# Exploring a nanobody interface with a PqqD family protein

Target, a PqqD family protein: MFMGYDIISKKPLKSPNLKIIDHIGTFYGTVNGEKLWEVDKVAWEILKMCDGEKTVDQIIWGVSKKFQIDMEEIKPIVLAVVDELKRIDFVDLLD

Starting nanobody, numbered sequentially rather than by an antibody scheme: QVKLQQSGGGLVQPGGSLRLSCAASESILSADEAGWYRQAPGNQRELVATITSGGITNYADSVKGRFTISRDNAKNTVYLQMNNLEPGDTAVYYCNLKYRRVIGFSLVYWGQGTQVTVSS

The two are predicted to dock like this:
Amino acid sequence: MFMGYDIISKKPLKSPNLKIIDHIGTFYGTVNGEKLWEVDKVAWEILKMCDGEKTVDQIIWGVSKKFQIDMEEIKPIVLAVVDELKRIDFVDLLD
Amino acid sequence: QVKLQQSGGGLVQPGGSLRLSCAASESILSADEAGWYRQAPGNQRELVATITSGGITNYADSVKGRFTISRDNAKNTVYLQMNNLEPGDTAVYYCNLKYRRVIGFSLVYWGQGTQVTVSS
Repeated sequence: MFMGYDIISKKPLKSPNLKIIDHIGTFYGTVNGEKLWEVDKVAWEILKMCDGEKTVDQIIWGVSKKFQIDMEEIKPIVLAVVDELKRIDFVDLLD
Repeated sequence: QVKLQQSGGGLVQPGGSLRLSCAASESILSADEAGWYRQAPGNQRELVATITSGGITNYADSVKGRFTISRDNAKNTVYLQMNNLEPGDTAVYYCNLKYRRVIGFSLVYWGQGTQVTVSS
């Protein structure tokens, strides 16, 4: 994800319009009620860390520790997930 | 944006058969997965069957050999053939379609549900 490192210092914040639906261990998200996104375990953990305080770099470290995956390996995955979260309006990227 | 319209449910005696249909308002050709789920009163929604765009199927143990999922891309419809129905199959059945996955995300559309009742 070449464009992803532009965001490494950004602080993702869950949109106030984001609604999360926990349907029996499966998490779904929507911001407008028309599109419903199923969110897997890794994406859900990343989304939980999107508090407007942690940088993407800090989120990478947190995910690496939680899943016991090397930072170099998990970094492109986290960048791709954060990029998608922004594209579907689940988060805003703060400075 | 994709609307799913379900049909084919109803009341049936044990040992009977039903075919559920799930018609999409748009092409299902690019849907990565289609599925059928069911929810009985007081229970969690559970997986019944899935079929990938490549035709790979997966079934809950409780329905293997009795239920068959299929998709007809020309009619934009997903089917669940249910044979040898038992009272334990009584539930509201829901279909879904899943599109495009970036790591961790699928866009999911659900049908409105249809009641299947198997009574002695």

Every structure and every effect on binding described here is a computed prediction, not a measurement.

## CDR3 beside the target's K35 to D40 stretch

Step 1. Does the L107W variant retain, exceed or fall short of the binding of the starting nanobody?

Prediction: It falls far short. L107, in the binder's CDR3 loop, rests against target K35 and W37. With tryptophan there, the binder cannot be placed reliably on the target. The double ring may be too bulky for this spot, and the edit is dropped.

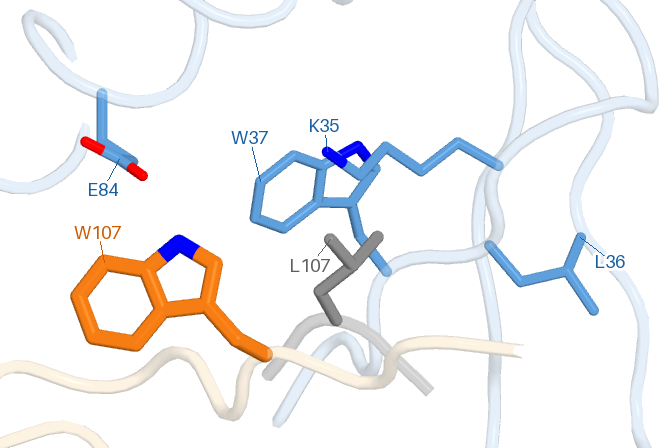
L107W near target K35, L36, W37 and E84, with the old side chain in gray, the new one in orange and target residues in blue. Each close-up shows one of several predicted models, with close polar atoms joined by dashes; the discussion ignores those that don't recur across predictions.

Step 2. Does the L107I variant lose or gain affinity relative to the starting design?

Prediction: It loses affinity. Isoleucine is as large and as hydrophobic as leucine but branches closer to the backbone. The variant has no dependable binding position, so the new contacts are unknown. Shape may matter as well as size against target K35 and W37, and L107 stays.

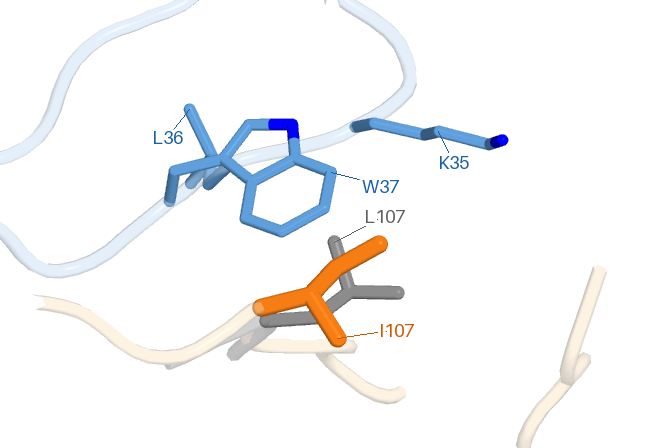
L107I beside target K35, L36 and W37.

Step 3. Suppose G104Q were present. Would the nanobody become a poorer binder?

Prediction: Yes, a poorer one. Binder G104 forms a backbone-to-backbone hydrogen bond with target D40, and with glutamine the modelled complex becomes uncertain. Glycine has no side chain and bends easily, which may suit such a close approach. The starting design remains the best so far.

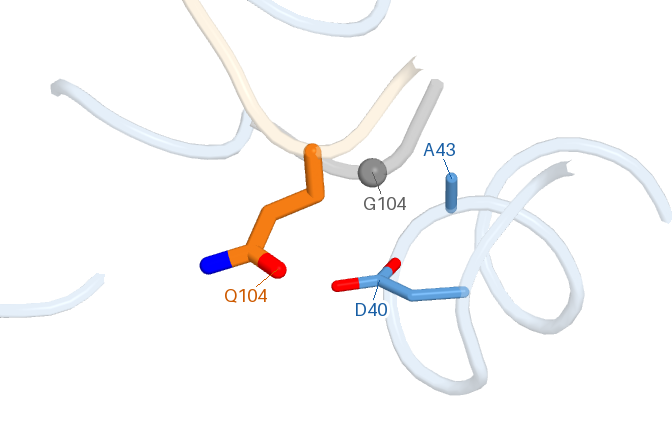
G104Q with target D40 and A43.

## CDR3 between the target's strand and helix

Step 4. Would I103P be likely to compromise the binder's hold on the target?

Prediction: Unlikely; the hold probably tightens. Binder I103 only grazes V81 on a target helix, and proline lightly brushes both I77 and V81. Elsewhere, binder F105 loses contact with target W37, and binder V108 with target Y28. These contacts do not explain the gain, though proline's ring may steady the loop in a useful shape. I103P is carried forward.

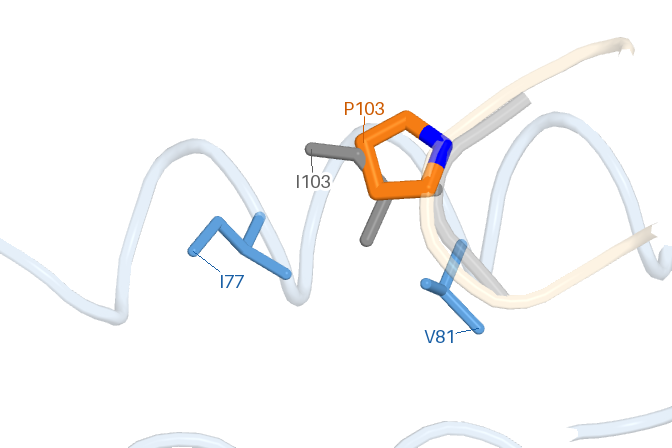
I103P next to target I77 and V81.

Step 5. With P103 in place, does the L107W variant hold the target more tightly?

Prediction: Seemingly not; its grip loosens greatly. Leucine again starts against target K35 and W37, and tryptophan again leaves no trustworthy arrangement of the two proteins. The proline has apparently not made room for the larger ring, so the edit is dropped.

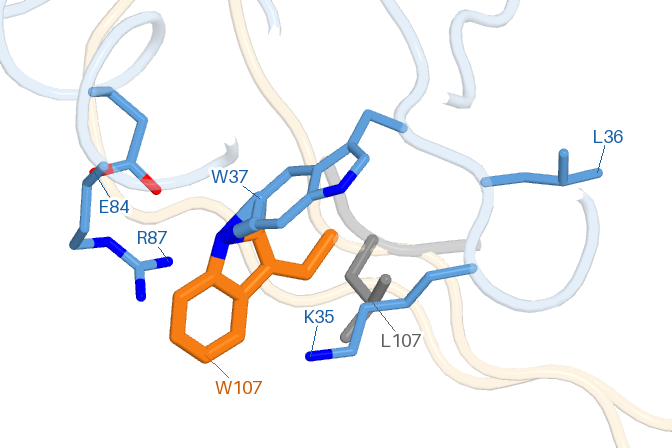
L107W in the P103 design, with target K35, L36, W37, E84 and R87.

Step 6. Does the R101L variant retain, exceed or fall short of the binding of the best design so far?

Prediction: It falls short. Binder R101 lies against target W37, with its positive charge near that of target R87. Leucine keeps the W37 contact and removes the like-charge pairing. Binder Q1 gains a hydrogen bond to the backbone of target E34, and G104 gains another with target D40, while F105 loses contact with target E84.

Much of this looks favorable, so the contacts offer no clear reason for the decline. Removing the charge is not enough by itself, and R101 stays.

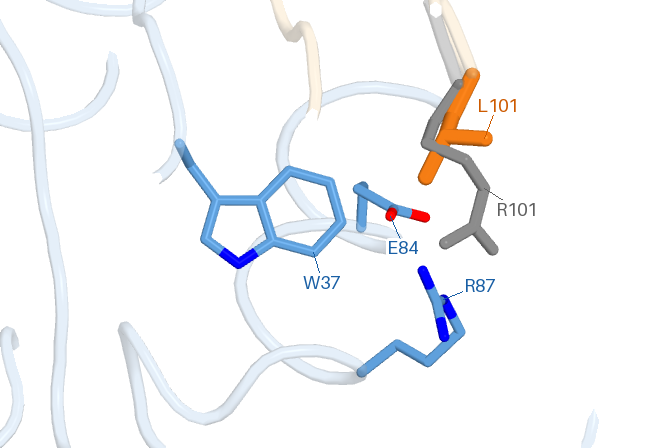
R101L among target W37, E84 and R87.

Step 7. Does the L107F variant lose or gain affinity relative to the best design so far?

Prediction: It loses affinity. Phenylalanine meets target K35 and W37 just as leucine does, and binder V108 regains its contact with target Y28. The contacts alone do not account for the loss, but a flat, rigid ring may fit this surface less well than leucine. The edit is not kept.

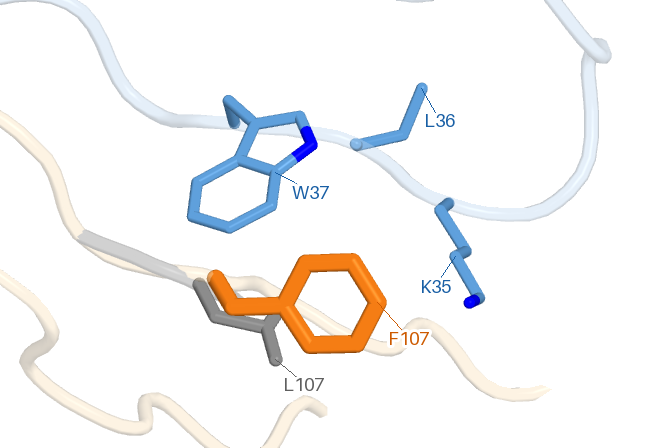
L107F against target K35, L36 and W37.

Step 8. Suppose V102L were present. Would the nanobody become a poorer binder?

Prediction: Yes, a much poorer one. Binder V102 sits against E84 on the target helix, and with leucine no reliable complex emerges. The longer side chain may crowd the helix, which would suggest that space is limited here. V102 stays.

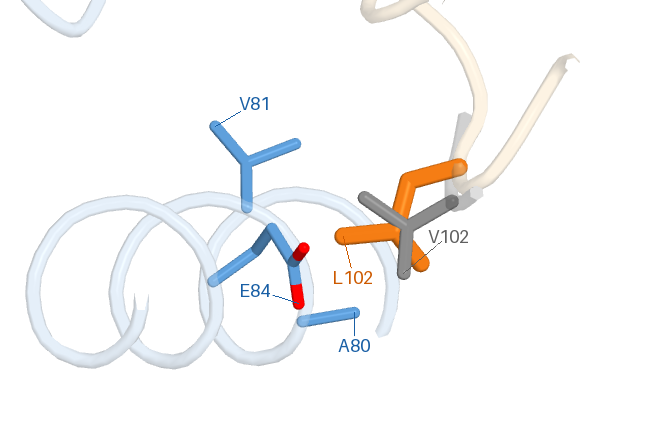
V102L facing target A80, V81 and E84.

Step 9. Would F105N be likely to compromise the binder's hold on the target?

Prediction: Yes, and severely. Binder F105 reaches into a largely hydrophobic patch formed by target V39, A43, V81, E84 and L85. With asparagine, the binder's position becomes doubtful. A small polar amide is probably a poor partner for that patch, since burying it costs hydrogen bonds to water. The edit is dropped.

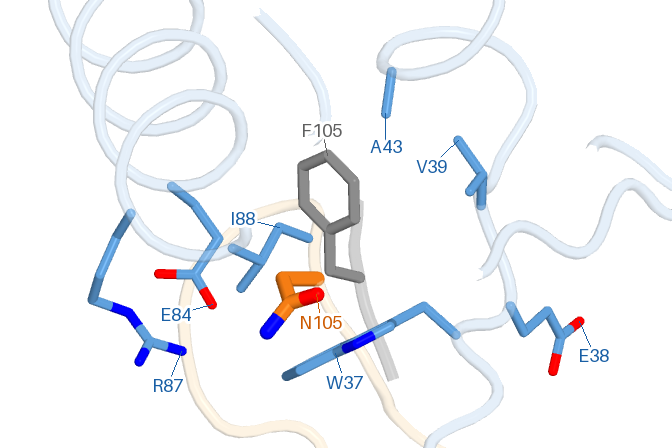
F105N, with the variant overlaid on the earlier design's pose, near target W37, V39, A43, E84 and I88.

## CDR3 along the target's strand

Step 10. Does the G104R+L107F variant hold the target more tightly?

Prediction: Seemingly not; its grip loosens greatly. The edits alter the glycine bonded to target D40 and the leucine lying on target K35 and W37. Arginine could in principle attract D40, but the variant yields no convincing complex. L107F alone was already unfavorable in this design, and the larger drop suggests that arginine adds to the trouble, although G104R is not tested by itself. Neither edit is kept.

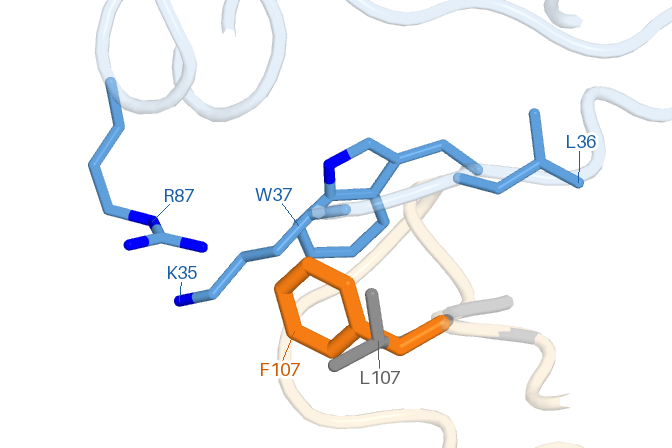
The L107F edit of this variant, overlaid on the earlier design's pose, with target K35, L36, W37 and R87.

Step 11. Does the L107V variant retain, exceed or fall short of the binding of the best design so far?

Prediction: It falls far short. Valine is shorter than leucine and may not reach target K35 and W37 as well, though the model is too uncertain to show this. Larger, smaller and differently branched side chains have all fared worse here, which points to a fairly specific fit for leucine. The design with I103P alone remains the best so far.

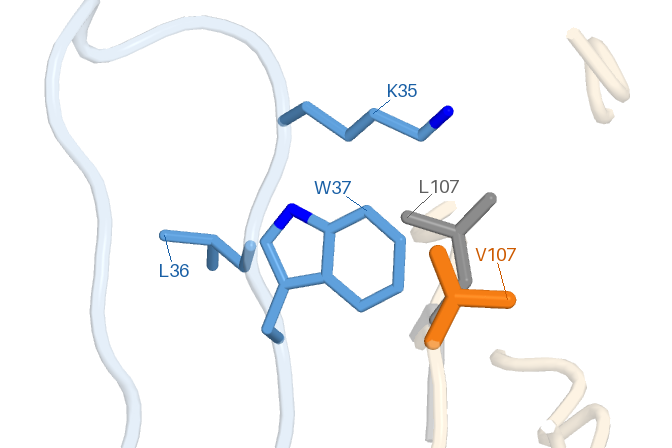
L107V beside target K35, L36 and W37.

## CDR3 against the target's helical face

Step 12. Does the F105I variant lose or gain affinity relative to the best design so far?

Prediction: It gains a great deal of affinity. Phenylalanine contacts target V39, A43, V81, E84 and L85. Isoleucine keeps E84 and L85, gives up the others and picks up W37, while binder V102 now meets target V81.

Unlike asparagine, isoleucine preserves the hydrophobic character of the position. Its more compact shape may let the loop settle better between strand and helix, so fit seems to count for more than reach. F105I is carried forward alongside I103P.

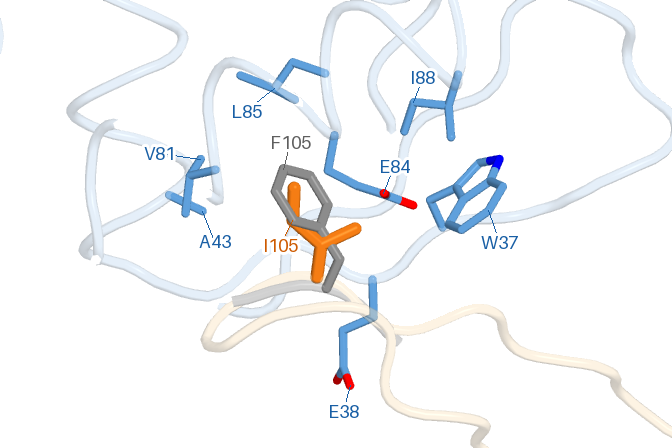
F105I among target W37, A43, V81, E84, L85 and I88.

Step 13. Suppose P103L were present. Would the nanobody become a poorer binder?

Prediction: Yes, a poorer one. In this design binder P103 only just reaches target V81, whereas leucine makes real contact with target I77. That extra packing brings no overall benefit. Proline has now outdone both isoleucine and leucine, supporting the idea that its value lies in shaping the backbone. P103 stays.

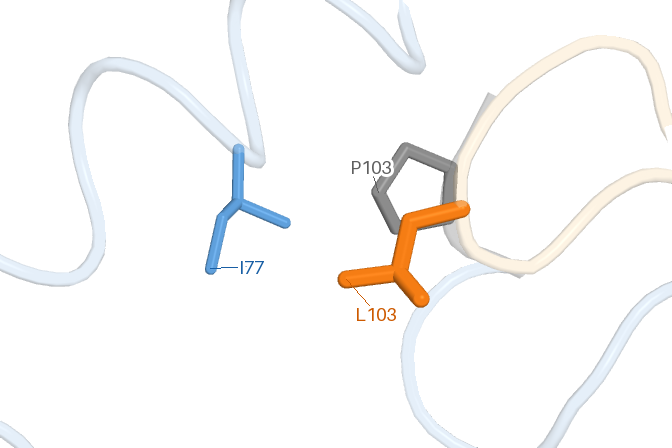
P103L next to target I77.

Step 14. Would R101H+I105Y be likely to compromise the binder's hold on the target?

Prediction: Yes, and severely. In the best design so far, binder R101 lies against target W37 and forms a salt bridge with E84, though it is still near R87. Binder I105 contacts target W37, E84 and L85. With both replaced, no credible binding position is found.

Histidine is shorter than arginine and mostly uncharged, while tyrosine brings a large ring and a polar hydroxyl to a hydrophobic patch. Either could be responsible, and neither is kept.

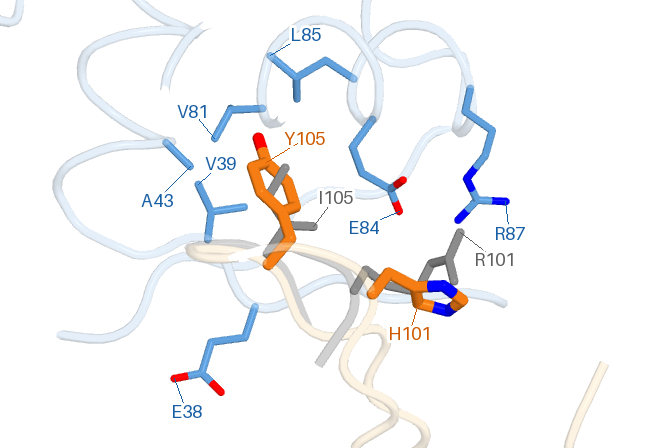
R101H+I105Y with target V39, A43, V81, E84, L85 and R87.

Step 15. Does the R101A+V102A variant hold the target more tightly?

Prediction: Seemingly yes. Binder A101 still touches target E84, but the salt bridge, the W37 contact and the like-charge pairing with R87 are gone. Binder A102 keeps E84 and gives up valine's contacts with target A80 and V81, while binder P103 now rests on A80.

Small side chains may let the loop sit more comfortably against the helix, which would agree with the poorer results for leucine at each position. Neither alanine is tested alone, so the credit belongs to the pair. Both are carried forward.

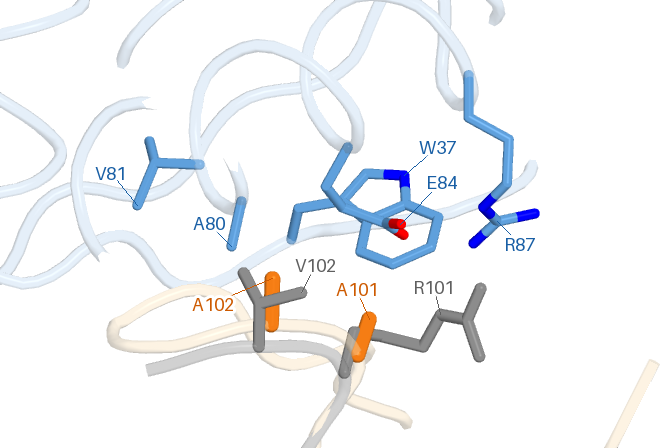
R101A+V102A facing target W37, A80, V81, E84 and R87.

## CDR3 at the ends of the target's strand

Step 16. Does the G104D+L107H variant retain, exceed or fall short of the binding of the best design so far?

Prediction: It falls far short. Binder D104 keeps the backbone hydrogen bond with target D40, touches D40, V42 and A43, and adds a hydrogen bond to the backbone of V42. It also places a negative charge beside that of D40. Binder H107 contacts target K35 and W37 as leucine did. Binder I105 trades target W37 for A43, and binder V108 meets target Y28.

Charge repulsion at 104 and a more polar ring at 107 could each outweigh the added contacts, but their effects cannot be separated. Neither edit is kept.

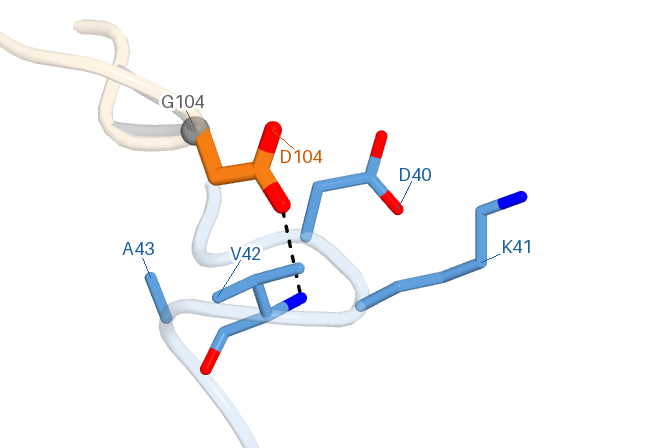
The G104D edit of this variant, with target D40, K41, V42 and A43.

## The resulting complex

The best design overall carries R101A+V102A+I103P+F105I. It is predicted to bind far better than the starting nanobody, and its interface is modelled with confidence.

Its sequence is: QVKLQQSGGGLVQPGGSLRLSCAASESILSADEAGWYRQAPGNQRELVATITSGGITNYADSVKGRFTISRDNAKNTVYLQMNNLEPGDTAVYYCNLKYRAAPGISLVYWGQGTQVTVSS

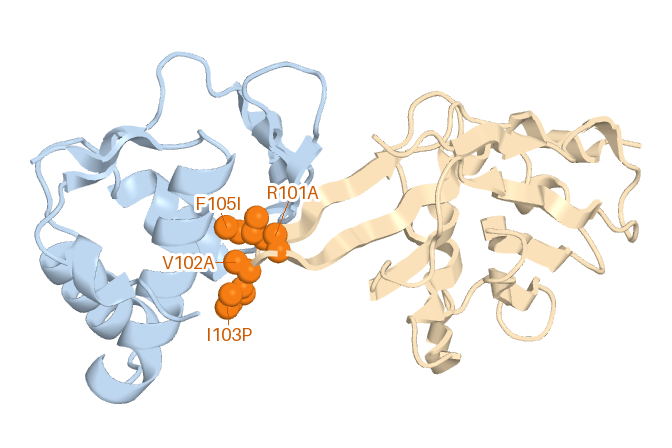
The whole final complex, with the target in pale blue, the binder in pale orange and the side chains that differ from the start as orange spheres.

## What this target wants from a binder

The predictions favor a CDR3 that runs along the target's strand and fits closely against the neighboring helix. Binder G104, S106 and V108 form backbone hydrogen bonds with target D40, E38 and L36 respectively. Binder K98 adds a salt bridge to target E38. From the framework, Q1 bonds to the backbone of target E34 and Q44 touches target I24. Of these binder positions only 104 is varied, and glycine is preferred over every variant that replaces it.

At binder position 105, the predictions favor a compact hydrophobic side chain, with isoleucine lying against target W37, V81, E84 and L85. At 107 they favor leucine against target K35 and W37. Along the helix, they favor alanines together at 101 and 102 beside target E84, followed by proline at 103 against target I77 and A80.

The predictions argue against leucine at 101, 102 or 103, polar asparagine at 105, and aromatic rings or side chains that branch near the backbone at 107. Glutamine at 104 is also disfavored. Charged residues at 104 and tyrosine at 105 look unpromising, though they appear only in combination with other edits. Throughout, added contacts are a poor guide to predicted binding, and side chains that suit the available space appear to matter more.